# Tuning an antibody against ribonuclease VapC

The patch of the bacterial ribonuclease VapC covered by this antibody Fv was mostly helical, with a few loop residues. It mixed hydrophobic side chains with glutamines and several acidic groups. All structures and outcomes here were computed rather than measured, so even the most plausible binding effects remain predictions.

Target sequence: MSHCVLDCSAALSWVLPGESDAATDALLDTVAAAGAVAPALWPFEVANVLLMAERRGRIMPAERQQALVLLGELQIHIDGQAVARAWTDTLALAQVHRLTVYDASYLELAVRLGLPLASRDMELRSAASACGVSLSI

Starting design: VH: QVQLVQSGAEVKKPGASVKVSCKAFGYTSRLDFIHWVRQAPGQGLEWVGWILPRVGITRYAQKFQGRVTMTRDTSISTAYMELSRLRSDDTAVYYCARTDFFSPSKFDSWGQGTMVTVSS VL: DIQMTQSPSSVSASVGDRVTIACQASQYIGSLLNWYQQRPGKAPQLLIYAATNLESGVPSRFSGSGSGTDFTLTINSLQPEDFATYYCQQYLYLIFTFGGGTKLEIK

Modelled complex:
């Protein structure tokens, strides 16, 4: 059983310099032991953030590769139903909570599965709290 | 900075296993890799694999797949390498070495080495 | 795994000489290559990282060059302490491979 829905921002805190703290380290320990779930968008978001960090000179190509190795070794499962809900439940949550549809896909998944949402994005965390699925990180 | 201290020399017979330990002192990074590198007498360096002790994930050189297991005990800041089904050409000095996750090109600490001798 | 071919396997030289050591990767590795010096009975010491960058405390007579698949370590004006074994090492995809080594001996 997966521990949480894992937002891109939370996962990146483990692998980008200067972004981790005690709460995100504890989350890493739990995800390594129990796994996590993410919408189909997640791997694209992760890849894009790492590529942009490299292009800006924040990380070297080796650090991007290491980040993907670490994340690829974790039990992060991609939910198969998130795409089908994009124009229905996900769009409705985006409208109600004033989120992008991309961010709302994480919220929809957390609500549908009854799992806490791990995110560092303040607006997404606020929406997760309103839906009773927030995780403190 | 970080000091790596390894367990003592081992003499083993062919077919046995050996488990070498590497204890870290002054450890300050949460995502350090601990690598194992060996060197047979008069030979070059050979990378065996790494462990990321925080979460226990590992990667091994293809040559050692199926014979090596790397583990750790984070409560005592110690990593382990176990090599099974030993044969005489496994005789080598086994080093542990550290890279910081955000400086992956730099082995910035090496253990003193552990001599493993495999003989009948 | 990526193969690292290092040449020559040994070289004899005199103090004051210029020595060049080559390393070739079996596939493109960009600049993900380091050079190490190892004295007998000692752990290896980093000289050059990311193909061209001199590690702190390493004398400027050492330099690294190359990218892609072909790399060179150059030692200008050899000193007595430079007689050692030198290794290249790649780390693409967190799979680490050492070259076979080059033993630099006094002539």
């Amino acid at each position: 059983m997966s521990h949480c829905v894992l937002d891109c921002s939370a996962a990146l805190s483990w692998v980008l310099p200067g972004e981790s703290d005690a709460a995100t380290d504890a989350l890493l320990d739990t995800v390594a032991a129990a796994g996590a779930v993410a919408p189909a968008l997640w791997p694209f978001e992760v890849a894009n953030v790492l590529l942009m960090a490299e292009r800006r000179g924040r990380i070297m190509p080796a650090e991007r590769q290491q980040a993907l190795v670490l994340l690829g070794e974790l039990q992060i499962h991609i939910d198969g139903q998130a795409v089908a809900r994009a124009w229905t439940d996900t769009l409705a949550l985006a409208q109600v909570h004033r989120l992008t549809v991309y961010d709302a896909s994480y919220l929809e998944l957390a609500v549908r599965l009854g799992l806490p949402l791990a995110s560092r994005d303040m607006e997404l965390r606020s929406a997760a709290s309103a839906c009773g699925v927030s995780l403190s990180i | 900075q970080v000091q790596l201290v390894q367990s003592g020399a081992e003499v083993k017979k062919p077919g046995a296993s050996v488990k070498v330990s590497c204890k870290a002192f002054g450890y300050t990074s949460r995502l350090d890799f601990i690598h194992w590198v060996r060197q047979a007498p008069g030979q070059g360096l050979e990378w065996v694999g790494w462990i990321l002790p925080r979460v226990g994930i590992t990667r091994y050189a293809q040559k050692f797949q199926g014979r090596v297991t790397m583990t750790r005990d984070t409560s005592i800041s110690t990593a382990y390498m176990e090599l099974s089904r030993l044969r005489s050409d496994d005789t080598a000095v086994y080093y542990c070495a550290r890279t910081d996750f955000f400086s992956p090109s730099k082995f910035d600490s090496w253990g003193q080495g552990t001599m493993v001798t495999v003989s009948s | 795994d990526i193969q690292m071919t290092q040449s020559p396997s040994s070289v004899s030289a005199s103090v004051g000489d210029r020595v060049t050591i080559a390393c070739q990767a079996s596939q493109y590795i960009g600049s993900l290559l380091n050079w190490y010096q190892q004295r007998p009975g000692k752990a290896p010491q980093l000289l050059i990282y990311a193909a061209t960058n001199l590690e702190s405390g390493v004398p400027s007579r050492f330099s690294g060059s190359g990218s892609g698949t072909d790399f060179t370590l150059t030692i200008n004006s050899l000193q007595p302490e430079d007689f050692a074994t030198y290794y290249c090492q790649q780390y693409l995809y967190l799979i680490f491979t050492f070259g076979g080594g080059t033993k630099l001996e006094i002539k």

Binder residues carry H: for the heavy chain or L: for the light chain, and target residues have no prefix. Numbering is sequential along each chain.

In the starting model, H:Arg30, H:Arg54 and H:Arg59 formed salt bridges with the target's Asp25, Asp29 and Glu73. In CDR-H3, H:Phe101 and H:Phe102 rested against Val15, while the light chain met Ala62, Gln65, Gln66 and Val69.

## Round 1: H:Ile57His

The predicted verdict on H:Ile57His was strongly destabilizing for binding. The CDR-H2 isoleucine had rested against Glu73, but with histidine the binder could not be placed reliably. A more polar ring may have been a poor substitute for that aliphatic contact. The starting design stayed.

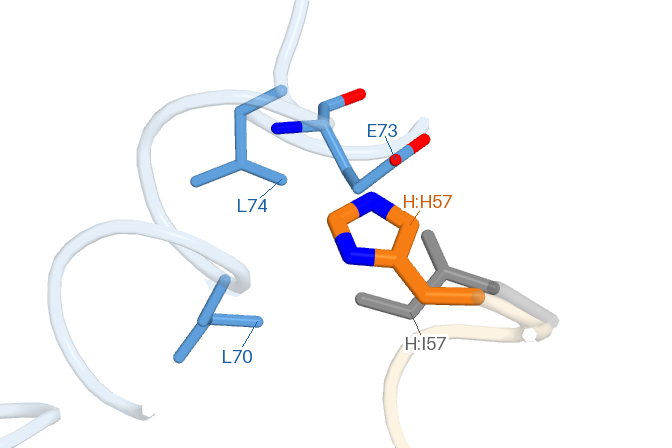
H:Ile57His laid onto the earlier pose, with the old side chain gray, the new one orange, and target Leu70, Glu73 and Leu74 blue. In every panel, a dashed line is a polar contact in that particular model; some don't hold up in repeat predictions, and the text doesn't count them.

## Round 2: H:Leu31Asp, H:Phe33Leu and H:Phe101Tyr

One would expect this triple variant to bind far more weakly than the starting design. Beforehand, H:Phe101 had packed against Val15 and Gln66, H:Leu31 had grazed Trp14 and Leu28, and H:Phe33 had made no consistent contact.

The variant yielded no trustworthy pose and was dropped. Adding a charge and a hydroxyl near hydrophobic residues may have been costly, but no single substitution could be blamed.

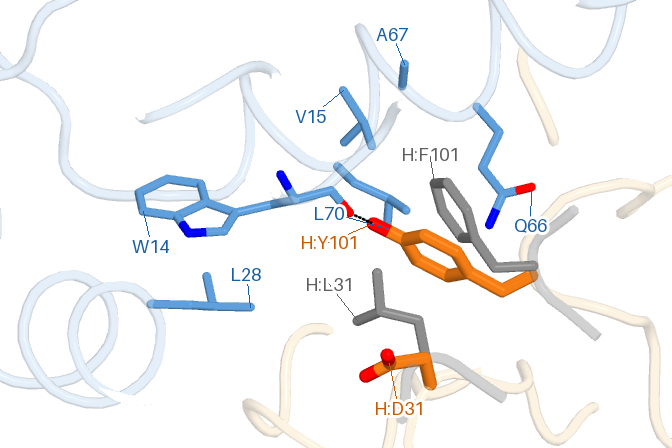
H:Phe101Tyr and H:Leu31Asp with target Trp14, Val15, Leu28 and Gln66.

## Round 3: H:Phe102Leu

With H:Phe102Leu, predicted binding stayed about the same. The phenylalanine had spanned Val15, Leu16 and Pro17, whereas leucine reached only Pro17. Elsewhere, H:Phe33 picked up Gln66. The ring's wider coverage seemed dispensable, but the starting design remained in place.

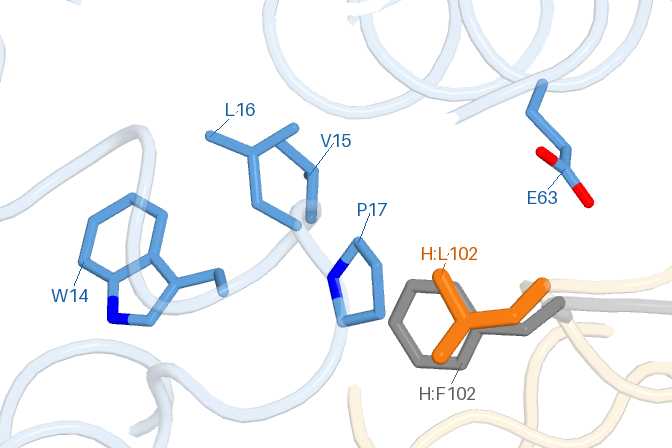
H:Phe102Leu beside target Val15, Leu16 and Pro17.

## Round 4: H:Pro104Asp

The H:Pro104Asp variant was computed to bind about as strongly as the starting design and was not kept. The CDR-H3 proline had leaned on Gln66, while aspartate only brushed Met60, Ala62 and Glu63. Meanwhile, H:Ser105 gained a hydrogen bond to Gln66 and H:Phe101 reached Ala67, perhaps offsetting the cost of an acid near Glu63.

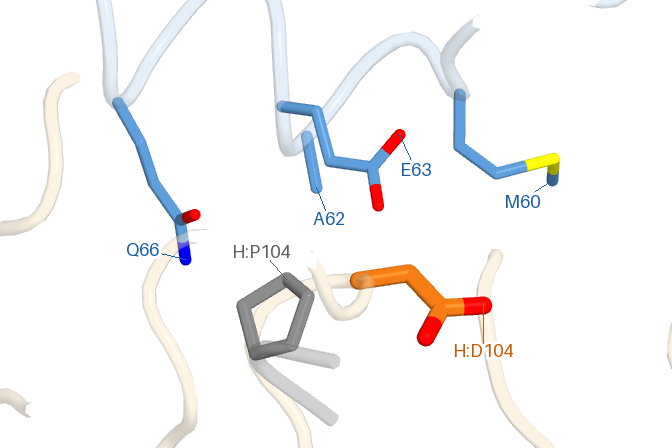
H:Pro104Asp with target Met60, Ala62, Glu63 and Gln66.

## Round 5: H:Phe102Glu

In the presence of H:Phe102Glu, modelled binding appeared essentially unaffected. That was surprising, because glutamate gave up the packing on Val15, Leu16 and Pro17 and sat near the like charge of Glu63. New contacts may have compensated: H:Phe33 with Gln66, H:Arg59 with Val69, and H:Pro104 with Ala62. The substitution was not carried forward.

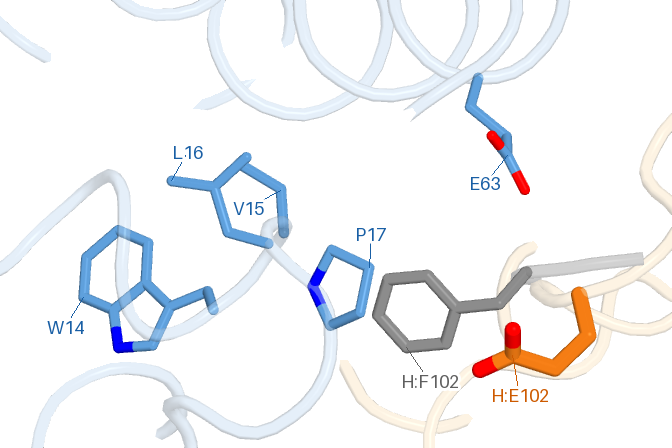
H:Phe102Glu with target Val15, Leu16, Pro17 and Glu63.

## Round 6: L:Leu94Ser

Against the starting design, L:Leu94Ser was predicted to make a better binder. The CDR-L3 leucine had packed against Gln66 and Val69. Serine kept the Val69 contact and hydrogen-bonded to Gln66, while H:Phe33 settled against Gln66 and H:Pro104 against Ala62.

A small polar side chain plausibly suited the glutamine's amide better than a bulky hydrocarbon. This became the best design so far.

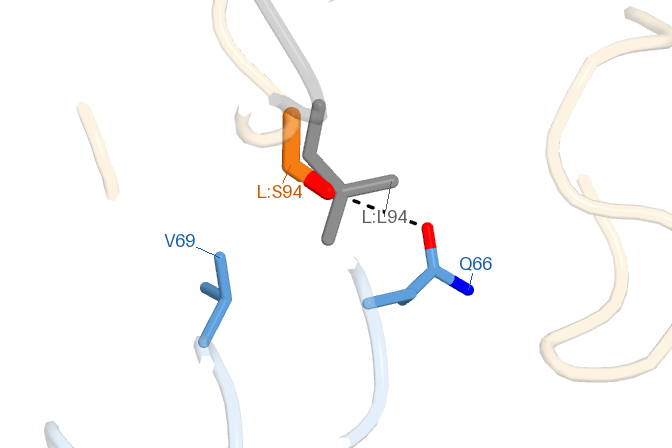
L:Leu94Ser beside target Gln66 and Val69.

## Round 7: H:Arg54Phe

For H:Arg54Phe, the computed verdict was a large loss of binding. The CDR-H2 arginine had touched Asp25 and formed a salt bridge with Asp29. Phenylalanine lay against Leu28 and Asp29 but offered no countercharge.

Although H:Arg30 gained a bridge to Asp29, packing disappeared between H:Val55 and Leu28, H:Ile57 and Leu70, and L:Tyr93 and Gln65. The arginine was retained.

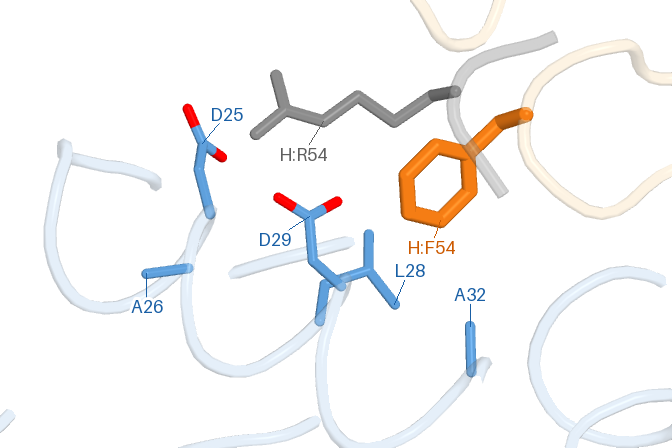
H:Arg54Phe with target Asp25, Leu28 and Asp29.

## Round 8: H:Pro104Ser

One would expect H:Pro104Ser to bind more tightly than the best design so far, and it was carried forward. In that design, proline had contacted Ala62, Glu63 and Gln66. Serine merely skimmed the first two, and L:Ser94 lost its hydrogen bond to Gln66.

These contacts did not explain the gain. Possibly removing proline let the loop relax, without the charge that aspartate had brought.

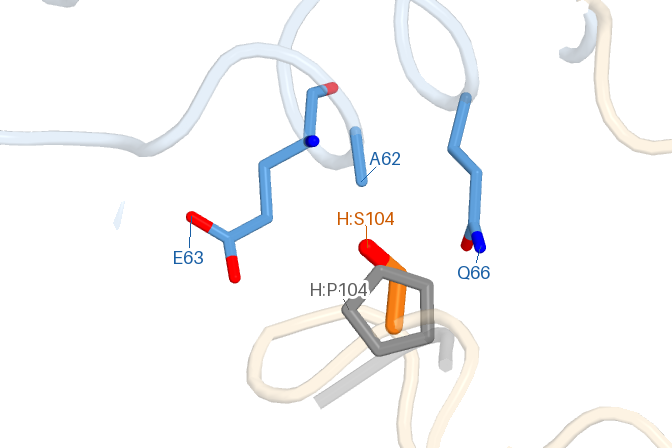
H:Pro104Ser near target Ala62, Glu63 and Gln66.

## Round 9: H:Arg59Asn, H:Phe102Ile and L:Tyr93Phe

With these three substitutions, predicted binding deteriorated sharply, and none was kept. H:Arg59 had paired with Glu73 and touched Val69, H:Phe102 had covered Val15 through Pro17, and L:Tyr93 had held Gln65 through packing and a backbone hydrogen bond.

No reliable pose emerged. Given the earlier tolerance at H:102, losing the arginine's salt bridge was a reasonable suspect, though that change was never tested alone.

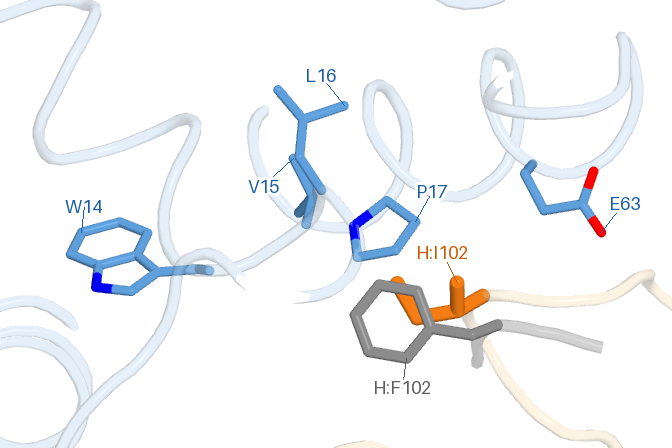
H:Phe102Ile with target Val15, Leu16 and Pro17.

## Round 10: L:Tyr93Leu

The L:Tyr93Leu variant was modelled to bind about as strongly as the best design so far, which it did not replace. Leucine lost the ring's packing against Gln65 but preserved the backbone hydrogen bond, and L:Ser94 regained its bond to Gln66. The aromatic ring seemed to contribute little on balance.

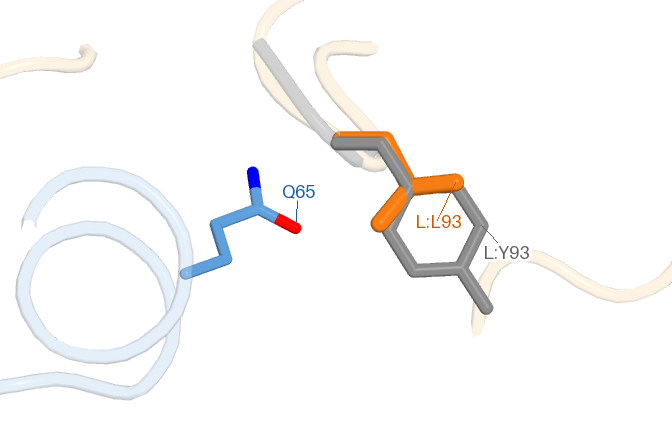
L:Tyr93Leu beside target Gln65.

## Round 11: H:Ser104Ala

With H:Ser104Ala present, computed binding appeared largely unaffected. Where serine had made only glancing contact, alanine nestled against Ala62, Glu63 and Gln66, and its backbone hydrogen-bonded to Glu63. The tie suggested that being small and uncharged mattered more here than having a hydroxyl. Serine stayed.

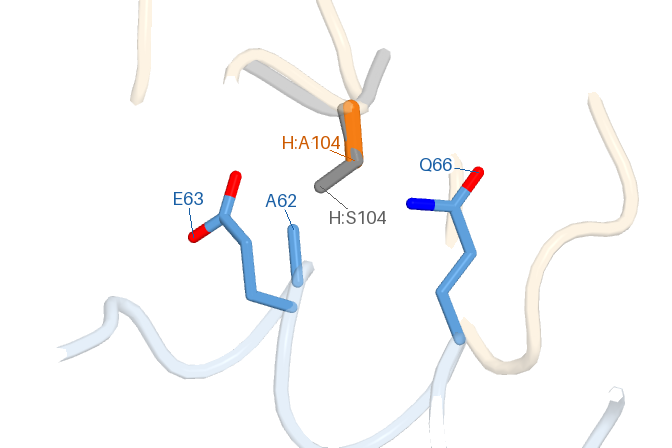
H:Ser104Ala with target Ala62, Glu63 and Gln66.

## Round 12: H:Arg54Tyr

Against the best design so far, H:Arg54Tyr was predicted to leave a much poorer binder, and it was discarded. The salt bridge to Asp29 gave way to a faint touch, and H:Arg59 lost contact with Val69. Both aromatic replacements had now fared badly, pointing to positive charge as the likely requirement.

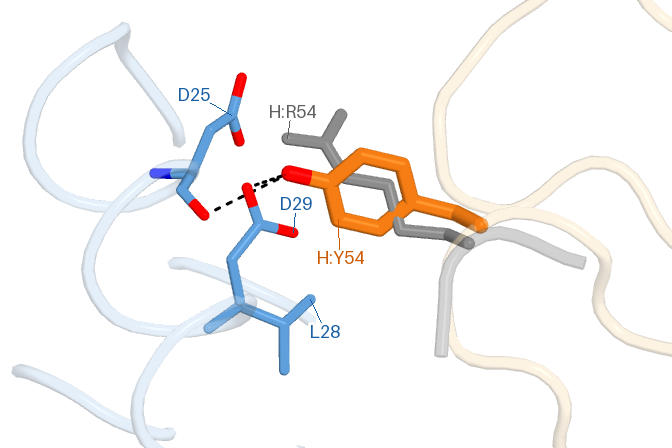
H:Arg54Tyr near target Asp25, Leu28 and Asp29.

## Round 13: H:Val55Ile, H:Ser105Ala and L:Tyr93Leu

The predicted verdict on this trio was stabilizing for binding, and all three were adopted. H:Ile55 contacted Leu28 and Ala32 as valine had, H:Ala105 grazed Gln66 as serine had, and L:Leu93 kept only the backbone bond to Gln65.

The new contacts arose elsewhere, as H:Leu31 and H:Leu52 both packed against Leu70. Snugger hydrophobic packing may explain the gain. L:Tyr93Leu alone had been neutral, so the heavy-chain changes probably mattered, but their effects could not be separated.

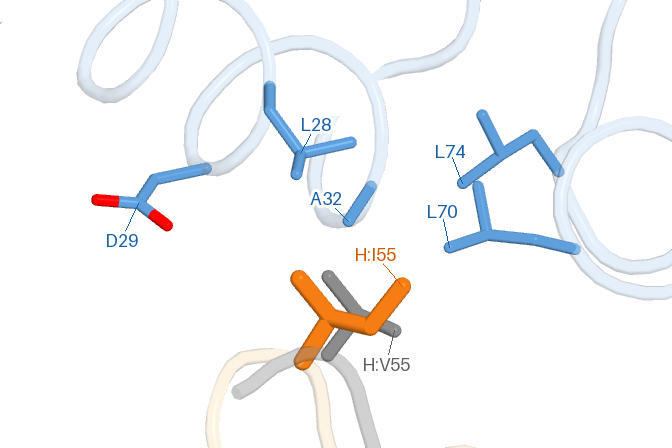
H:Val55Ile with target Leu28, Ala32 and Leu70.

## Round 14: H:Leu31Tyr

One would expect H:Leu31Tyr to bind more weakly than the best design so far. In CDR-H1, tyrosine reached Trp14 and Leu28 and hydrogen-bonded to Asp25, while H:Phe101 gained a backbone bond to Gln66. However, Leu70 lost its packing with both H:31 and H:Leu52. Those hydrophobic contacts were apparently worth more than the additions, and leucine was retained.

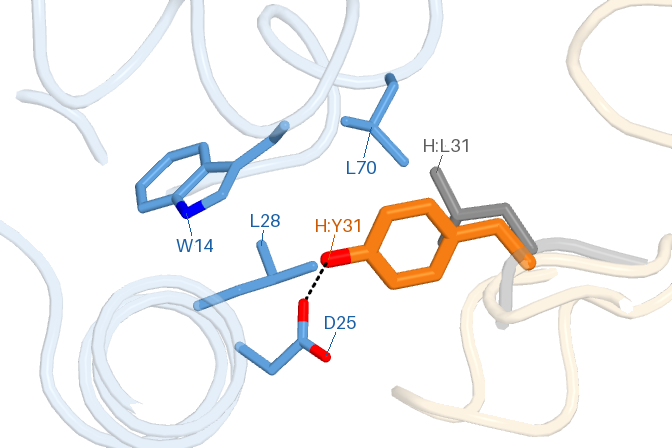
H:Leu31Tyr with target Trp14, Asp25, Leu28 and Leu70.

## The final design

The overall best came from round 13 and carried H:Val55Ile, H:Pro104Ser, H:Ser105Ala, L:Tyr93Leu and L:Leu94Ser. It had a confidently modelled interface and was predicted to bind far better than the start.

Final sequence: VH: QVQLVQSGAEVKKPGASVKVSCKAFGYTSRLDFIHWVRQAPGQGLEWVGWILPRIGITRYAQKFQGRVTMTRDTSISTAYMELSRLRSDDTAVYYCARTDFFSSAKFDSWGQGTMVTVSS VL: DIQMTQSPSSVSASVGDRVTIACQASQYIGSLLNWYQQRPGKAPQLLIYAATNLESGVPSRFSGSGSGTDFTLTINSLQPEDFATYYCQQYLLSIFTFGGGTKLEIK

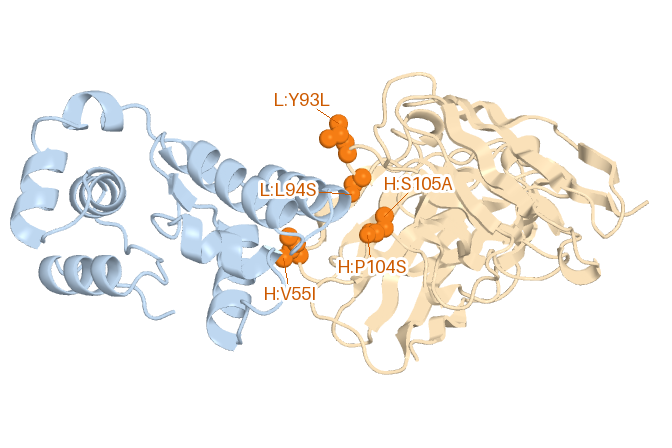
The final complex, with the target pale blue, the binder pale orange and the changed side chains as orange spheres.

## What VapC wants from a binder

The predictions favored arginines facing the target's acids: H:Arg30 at Asp25, H:Arg54 at Asp29 and H:Arg59 at Glu73, with the clearest evidence at H:54. They also favored hydrophobic packing, with H:Leu31, H:Leu52 and H:Phe101 around Leu70, H:Ile55 on Leu28 and Ala32, and isoleucine kept at H:57.

Along the stretch from Ala62 to Gln66, small uncharged residues did well at H:104 and L:94, and the binder's backbone supplied hydrogen bonds to Glu63 and Gln65. H:102 and L:93 tolerated losing their rings. The predictions argued against aromatics at H:54, histidine at H:57 and tyrosine at H:31, even when a replacement offered new contacts.